# Mutational analysis of a nanobody against a tail assembly chaperone

The site on this tail assembly chaperone mixes exposed hydrophobic side chains with acidic residues, spread over helices and loops. A binder must cover the nonpolar surface while leaving nearby carboxylates and backbone groups either solvated or paired. All structures and binding outcomes described here come from computational prediction, not from measurement.

Target sequence: MANVNFDFNKVKRSFMTVTLKDNRRIVVKMPMKKTFEKLTALQEIDTESMTAEDAMDTMGGLCAEILSNNMTRERVTVQEITENYDIEEMEALIDAYMEFAGGVKNDPN

Starting nanobody sequence: DVQLVESGGGLVQPGGSLRLSCAASGRLSFLSTMGWFRQAPGKAREFVVAIRRSGRTFDAVSLEGRFTISRDNAKNTVYLQINSLRPEDTAVYYCASAQRFLSPRLLSPENFDYWGQGTLVTVSS

Modelled complex:
Amino acid sequence: MANVNFDFNKVKRSFMTVTLKDNRRIVVKMPMKKTFEKLTALQEIDTESMTAEDAMDTMGGLCAEILSNNMTRERVTVQEITENYDIEEMEALIDAYMEFAGGVKNDPN
Amino acid sequence: DVQLVESGGGLVQPGGSLRLSCAASGRLSFLSTMGWFRQAPGKAREFVVAIRRSGRTFDAVSLEGRFTISRDNAKNTVYLQINSLRPEDTAVYYCASAQRFLSPRLLSPENFDYWGQGTLVTVSS
Repeated sequence: MANVNFDFNKVKRSFMTVTLKDNRRIVVKMPMKKTFEKLTALQEIDTESMTAEDAMDTMGGLCAEILSNNMTRERVTVQEITENYDIEEMEALIDAYMEFAGGVKNDPN
Repeated sequence: DVQLVESGGGLVQPGGSLRLSCAASGRLSFLSTMGWFRQAPGKAREFVVAIRRSGRTFDAVSLEGRFTISRDNAKNTVYLQINSLRPEDTAVYYCASAQRFLSPRLLSPENFDYWGQGTLVTVSS
């Protein structure tokens, strides 16, 4: 009978590397439950009453949360994202992260 | 509520091009998604292309990049450019919209709330 040892500290991790516009490299981890729930809710919310400012803050907040879940414990603020990235760039990061995290493909077919 | 009116369908020859328009009335939210679907006789309605209000676009890979969506925010109108038309592209083309941020895998008919009447594209031999 083989002895099996399991050590959470030795689990090999999937990661996604993001290069910011200032060339910092952020090595982002898989989402934890809270972030996963926010990504799911984003796709279910009726946005009819959202202003453009609300949309930018919501998307910027998600981007900052994604980027702050990284291997080096570096914090990325919502302000840094909303001041330096437009909505198209924020959406691109969120789309890429959802594909990384468990299979939202950028090909709907 | 949102109303969608398509135009631009017609009869075209293989290898030709066609541009469809979809004018939207009513307010579309900043995170809304608009798209084009098509339905050939005897087949299910299928996804063609989509555009979020931000300008980000998505297309069906099986269509080999022949279908391009664009948006004119001033006219609240989206366009479908169809190039290198083939007989199998013959279908009724529908404009659709959702007041939701839709990821690519959610770009299917059940997730769109508003639909145009459709415009027929016929590609003859």

Numbering is sequential along each chain and follows no antibody scheme. All mutations are in the binder, and each variant is made from and compared with the baseline, the best design up to that point.

## S54R and F58D

In binder CDR2, Ser54 contacts target Ile87 and hydrogen-bonds to Glu91, while Phe58 only grazes target Asp95 and Asn106. In short, S54R with F58D likely gives far worse binding. No reliable pose emerges. Arginine may be too large for the serine's place, and aspartate may be repelled by the acidic surface.

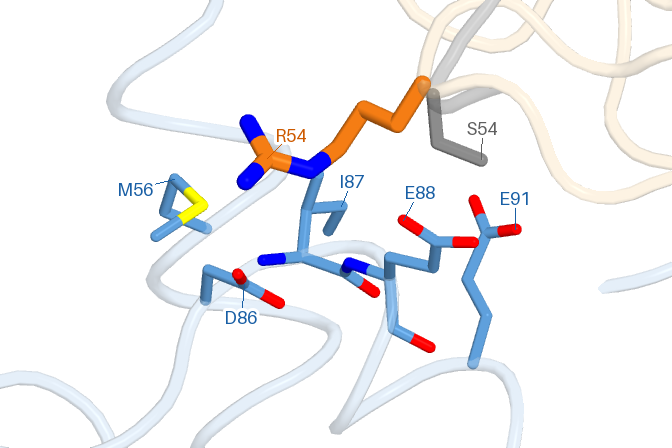
S54R overlaid on the baseline pose near target Ile87, Glu88 and Glu91, with the old side chain gray, the new one orange and target residues blue. Each close-up shows one of several predicted models, with close polar atoms joined by dashes; some don't hold up in repeat predictions, and the text doesn't count them.

## R56Y and R105G

Binder Arg56 in CDR2 lies against target Glu88, Glu91 and Ala92 and forms a salt bridge with Asp95; Arg105 in CDR3 touches target Val104. The R56Y/R105G variant is predicted to be a weaker binder than the baseline. Its placement is uncertain, but removing two positive charges may reduce attraction to this acidic target.

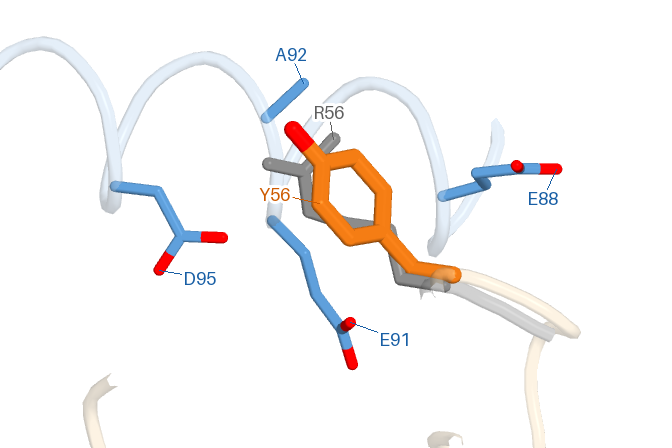
R56Y overlaid on the baseline pose beside target Glu88, Glu91, Ala92 and Asp95.

## F30L and R56P

Binder Phe30 in CDR1 covers target Ala52, Ala55 and Ile87, and binder Arg56 pairs with target Asp95. With F30L and R56P swapped in, the nanobody ends up a stronger predicted binder and becomes the baseline.

Leu30 keeps the same hydrophobic partners, Pro56 touches only target Glu88, and binder Leu31 shifts from target Met50 to Ile87. The Arg56 salt bridge thus appears dispensable. Leucine may fit better, or proline may stiffen CDR2, but the two effects cannot be separated.

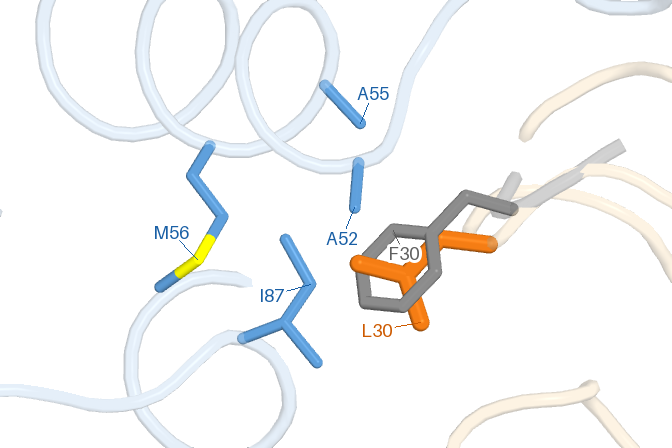
F30L among target Ala52, Ala55, Met56 and Ile87.

## S103G, L106R and L107F

In binder CDR3, Ser103 hydrogen-bonds to target Gln43 through both backbone and side chain, Leu106 rests on that glutamine, and Leu107 touches target Pro108. In predicted binding, the S103G/L106R/L107F variant is improved, and all three mutations carry forward.

Gly103 retains the backbone bond, and Arg106 stays against target Gln43 while adding a salt bridge to Glu44. Phe107 has no stable partner. The new charge pair may outweigh the lost contacts, although no mutation is tested alone.

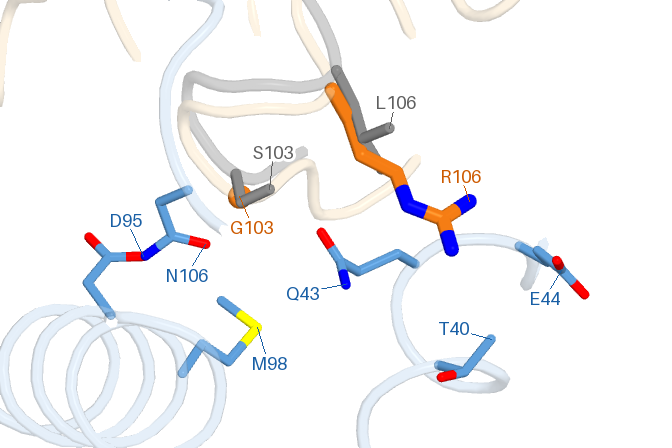
S103G and L106R near target Thr40, Gln43 and Glu44.

## L30G, R52F and P104A

Binder Leu30 covers the patch around target Ala55, Arg52 in CDR2 forms salt bridges with target Glu91 and Asp95, and Pro104 in CDR3 touches that same aspartate. If the binder carries L30G, R52F and P104A, it is expected to bind far less strongly. No dependable complex is modelled, plausibly because hydrophobic packing and charge pairing are removed together.

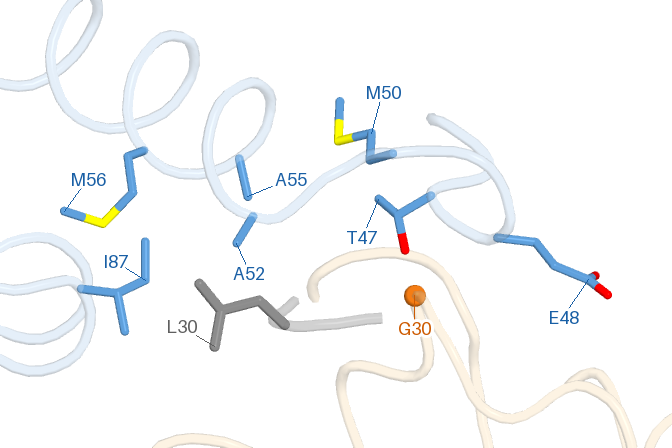
L30G overlaid on the baseline pose near target Ala52, Ala55, Met56 and Ile87.

## Q99N and G103Y

In binder CDR3, Gln99 bonds through its backbone to target Thr47 and leans on Glu48, while Gly103 offers only its backbone bond to target Gln43. In brief, Q99N with G103Y likely gives better binding, and this variant becomes the baseline.

Asn99 preserves the glutamine's contacts. Tyr103 lies against target Leu39, Gln43, Ile94 and Met98 and hydrogen-bonds to the Leu39 backbone. A ring with a polar tip suits such a surface and may explain the gain, though a contribution from Asn99 is not excluded.

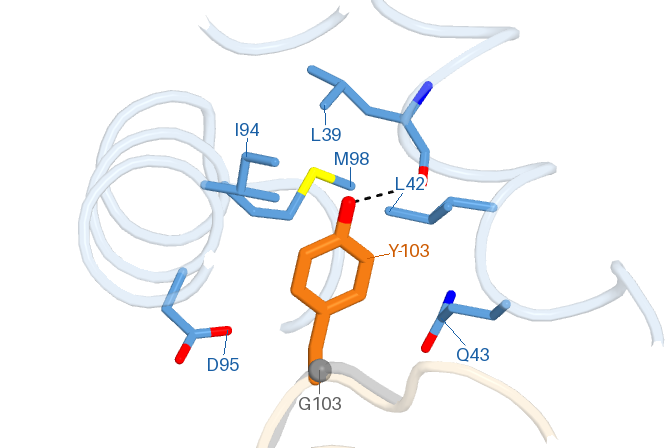
G103Y among target Leu39, Gln43, Ile94 and Met98.

## N99L, Y103M and R105K

Binder Asn99 holds target Thr47, binder Tyr103 spans target Leu39 and Met98, and binder Arg105 now forms a salt bridge with target Glu99. The N99L/Y103M/R105K variant is predicted to be a much weaker binder than the baseline. Its contacts cannot be assigned with confidence. Methionine lacks the ring and hydroxyl, leucine is nonpolar beside target Glu48, and lysine offers fewer hydrogen-bond donors; any of these could matter.

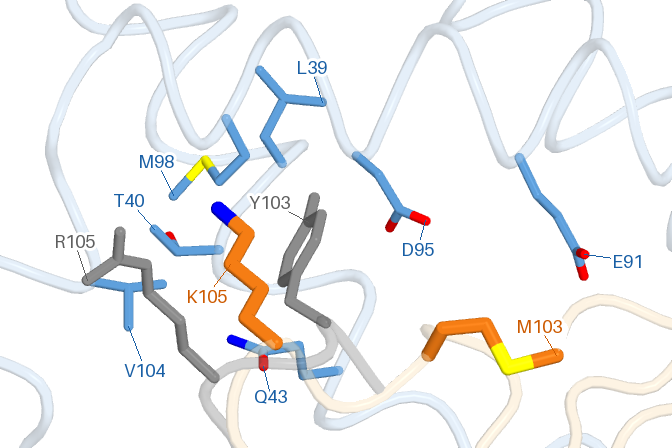
Y103M and R105K overlaid on the baseline pose near target Leu39, Gln43, Met98 and Val104.

## L31F, F101P and R105G

Binder Leu31 in CDR1 contacts target Thr47, Ala55, Met59 and Ile87. In CDR3, Phe101 sits against target Leu42, Met59, Glu91 and Ile94, and Arg105 pairs with target Glu99. Swapping in L31F, F101P and R105G leaves a far weaker predicted binder, with no well-defined pose. Proline may both vacate the aromatic site and distort CDR3, while Phe31 may crowd its neighbors and Gly105 cannot pair charges.

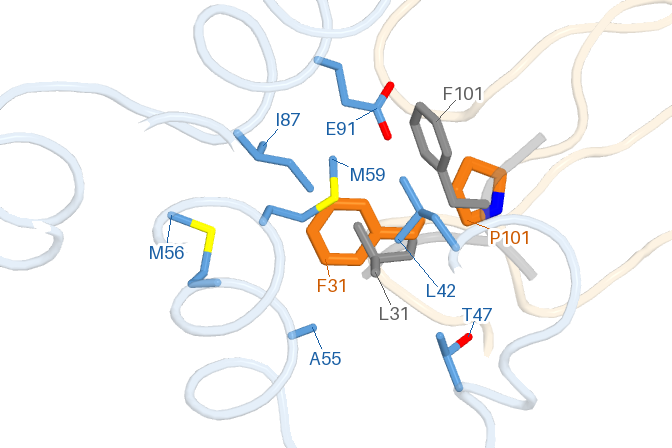
L31F and F101P near target Leu42, Ala55, Met59 and Ile87.

## S29D, S54G and N99E

Binder Ser29 in CDR1 and Asn99 both hydrogen-bond to target Thr47, and binder Ser54 bonds to target Glu91. In terms of modelled binding, the S29D/S54G/N99E variant is severely impaired. No trustworthy pose is available, but two new carboxylates near target Asp46 and Glu48 would probably be repelled, and glycine removes a bonding hydroxyl.

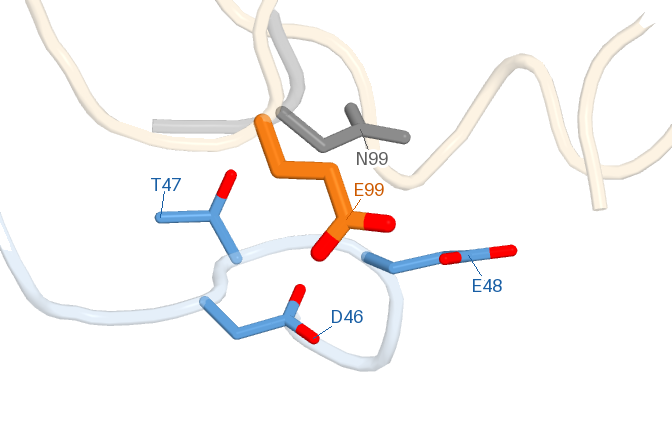
N99E overlaid on the baseline pose beside target Asp46, Thr47 and Glu48.

## S54N and R105H

Binder Ser54 bonds to target Glu91, while binder Arg105 pairs with target Glu99 and touches Val104. If edited by S54N and R105H, the nanobody is predicted to bind much less strongly.

Asn54 keeps the hydrogen bond and touches target Ile87, whereas His105 retains only target Val104. Binder Arg100 also loses its bond to the target Gln43 backbone. Replacing the salt bridge with a mostly neutral histidine may contribute, as may the extra bulk at position 54.

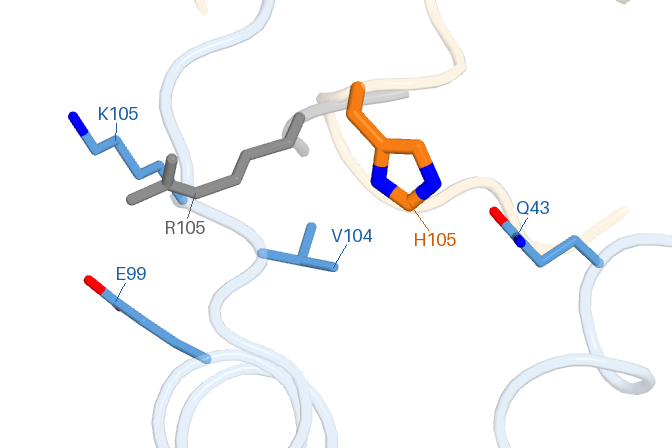
R105H near target Glu99, Val104 and Lys105.

## L30F, Y103G and R105G

Binder Leu30 contacts target Ala52, Ala55, Met56 and Ile87, while binder Tyr103 and Arg105 engage the surfaces around target Leu39 and Glu99, respectively. Put briefly, L30F with Y103G and R105G likely means far worse binding.

Phe30 misses target Met56, Gly103 makes only a backbone bond to target Gln43, and Gly105 has no lasting contact. The two glycines probably cost packing and charge pairing while loosening CDR3.

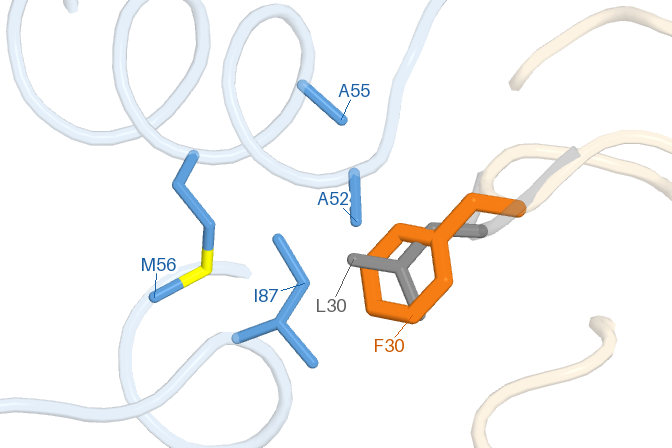
L30F among target Ala52, Ala55, Met56 and Ile87.

## R100K and F101W

Binder Arg100 in CDR3 bonds to the backbone of target Gln43 and lies along Glu44 and Ile45; binder Phe101 occupies the patch around target Leu42. The R100K/F101W variant is modelled as a weaker binder than the baseline.

Lys100 makes only a backbone bond to target Thr47. Trp101 adds contacts with target Gln43 and Met98 and a hydrogen bond to Glu91, but binder Tyr103 leaves target Leu39 for Glu99. The larger ring may gain its contacts by displacing the tyrosine.

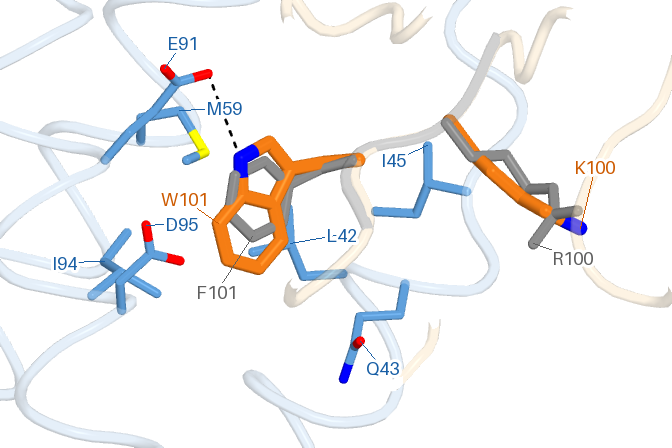
F101W and R100K near target Leu42, Gln43, Ile45, Met59 and Glu91.

## R52K and S54G

Binder Arg52 and Ser54 both engage target Glu91, and the arginine also pairs with target Asp95. With R52K and S54G introduced, the nanobody ends up a far weaker predicted binder, without a convincing pose. Since the charge is conserved, the loss suggests a need for the guanidinium geometry, the serine, or both.

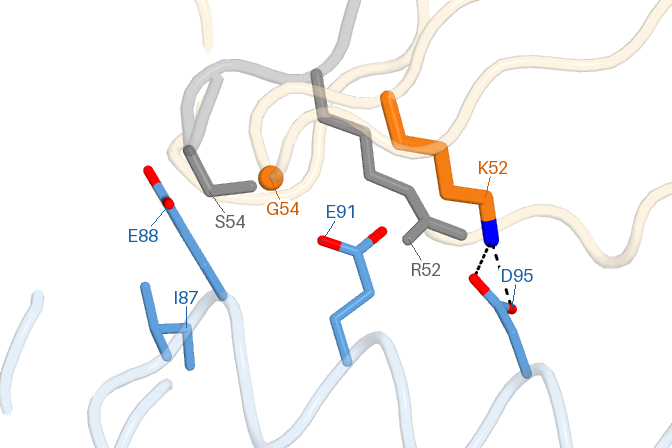
R52K and S54G beside target Ile87, Glu88, Glu91 and Asp95.

## R27Q and L30R

In binder CDR1, Arg27 hydrogen-bonds to the backbone of target Glu48 and Met50, and Leu30 covers the nonpolar patch around target Ala55. Predicted binding of the R27Q/L30R variant is greatly impaired. The complex is too uncertain to interpret, but glutamine may fall short of the target loop, and arginine would bring a charge onto hydrophobic surface.

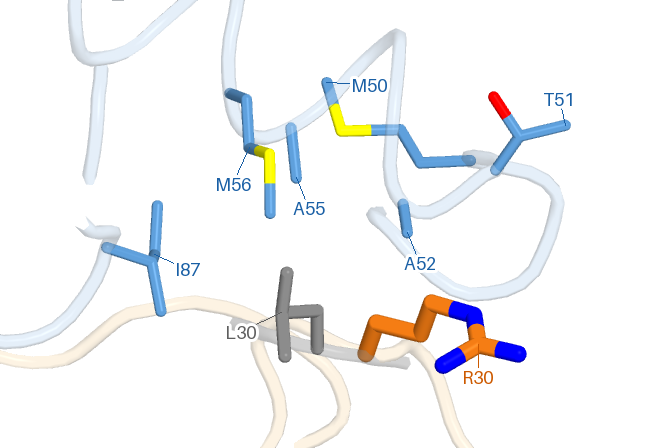
L30R overlaid on the baseline pose near target Ala52, Ala55, Met56 and Ile87.

## S29Y and R100N

Binder Ser29 bonds to target Thr47, and binder Arg100 reaches the backbone of target Gln43. If S29Y and R100N are made, the binder is expected to hold the target far less strongly. No pose is well supported. Tyrosine may be too bulky beside the target loop, and asparagine too short to stand in for arginine.

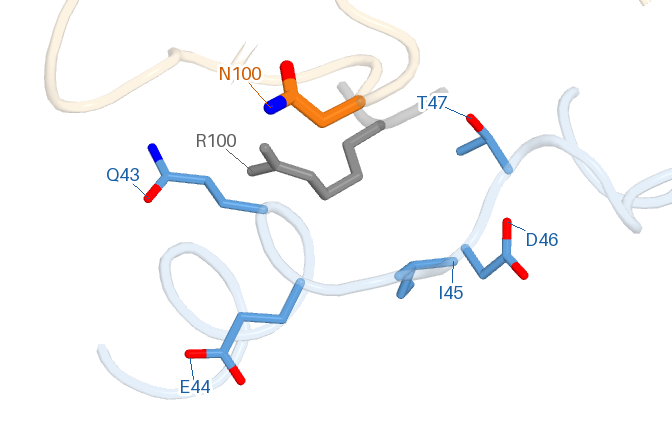
R100N near target Gln43, Glu44, Ile45 and Thr47.

## S54L and P56V

In binder CDR2, Ser54 bonds to target Glu91 and Pro56 rests on target Glu88. The short version for S54L with P56V is that binding is likely far worse.

Leu54 contacts target Ile87 and Glu88 but loses the hydrogen bond, and Val56 scarcely reaches target Glu91 and Asp95. Binder Leu30 and Leu31 also lose some packing, suggesting that changes in CDR2 can unseat CDR1.

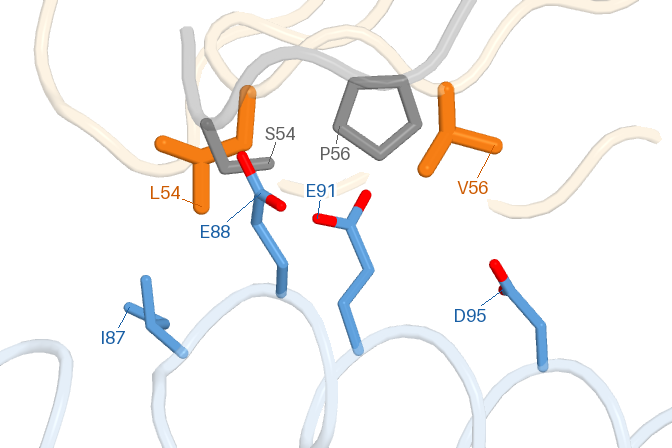
S54L and P56V beside target Ile87, Glu88, Glu91 and Asp95.

## Y103W and Y114L

Binder Tyr103 bonds to the backbone of target Leu39 and contacts Gln43, Ile94 and Met98; Tyr114, at the end of CDR3, only brushes target Glu48. The Y103W/Y114L variant is computed to be a much weaker binder than the baseline.

Trp103 gains target Thr40 and a backbone bond to Gln43, but gives up Ile94 and the Leu39 hydrogen bond. Leu114 has no consistent contact. Aromatic bulk may not substitute for tyrosine's shape and hydroxyl, although position 114 could also affect the loop.

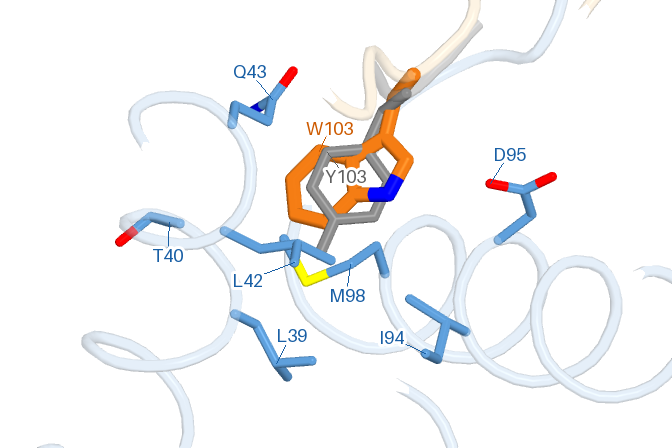
Y103W among target Leu39, Thr40, Gln43, Ile94 and Met98.

## P104S, F107L and Y114T

In binder CDR3, Pro104 rests on target Asp95, Phe107 lacks a stable partner, and Tyr114 lightly touches target Glu48. With P104S, F107L and Y114T swapped in, the nanobody ends up a stronger predicted binder, and all three mutations are kept.

Ser104 hydrogen-bonds to target Asp95 through both backbone and side chain, which proline cannot do. Leu107 grazes target Pro108, and Thr114 makes no persistent contact. Better pairing of the aspartate is a plausible explanation, but P104S is not isolated.

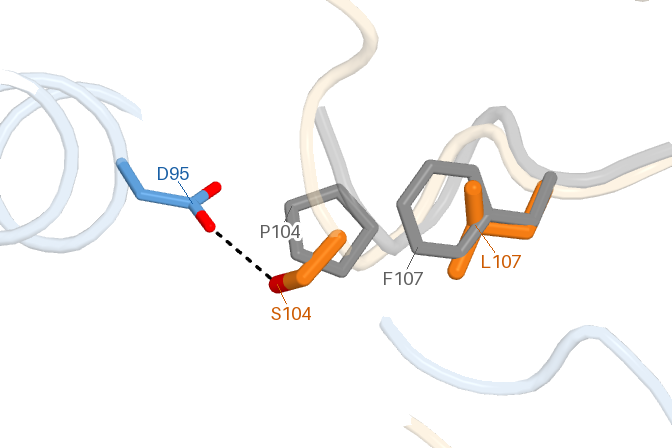
P104S and F107L, shown with target Asp95.

## The final design

This last variant is the best overall and is predicted to bind far better than the starting nanobody, with a confidently modelled interface. It carries F30L, R56P, Q99N, S103Y, P104S, L106R and Y114T, while position 107 has returned to leucine. Binder Arg106 now lies against target Gln43 and Val104, without its earlier salt bridge.

Final sequence: DVQLVESGGGLVQPGGSLRLSCAASGRLSLLSTMGWFRQAPGKAREFVVAIRRSGPTFDAVSLEGRFTISRDNAKNTVYLQINSLRPEDTAVYYCASANRFLYSRRLSPENFDTWGQGTLVTVSS

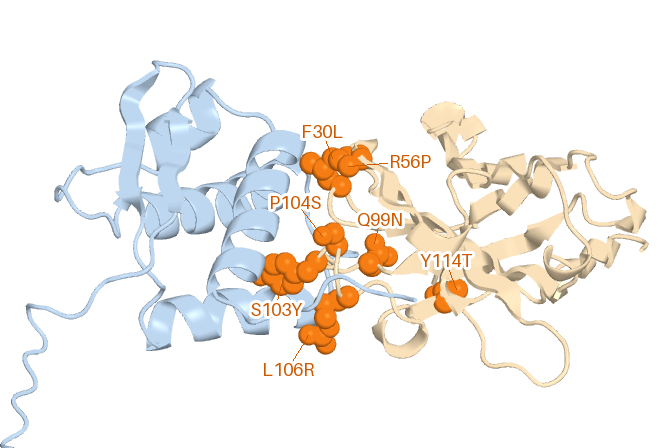
The final complex, with the target pale blue, the binder pale orange and side chains that differ from the start as orange spheres.

## What this target wants from a binder

The predictions favor closely fitted hydrophobic side chains: binder Leu30 and Leu31 on the patch around target Ala55 and Ile87, and binder Phe101 against target Leu42, Met59 and Ile94. At binder position 103 they favor tyrosine, which covers target Ile94 and Met98 while bonding to the Leu39 backbone.

Around this core, they favor hydrogen-bond donors and positive charges. Binder Arg52 and Ser104 meet target Asp95, binder Ser54 meets target Glu91, and binder Arg105 meets target Glu99. The long side chains of binder Arg27 and Arg100 reach the target backbone, while binder Ser29 and the backbone of Asn99 hold target Thr47.

The predictions disfavor variants that add acids near the target's carboxylates, put charge on its hydrophobic patches, enlarge the serines at 29 and 54, place tryptophan at 101 or 103, or replace the arginines at 27, 52, 100 and 105. Because every variant combines mutations, these preferences for individual positions remain inferences.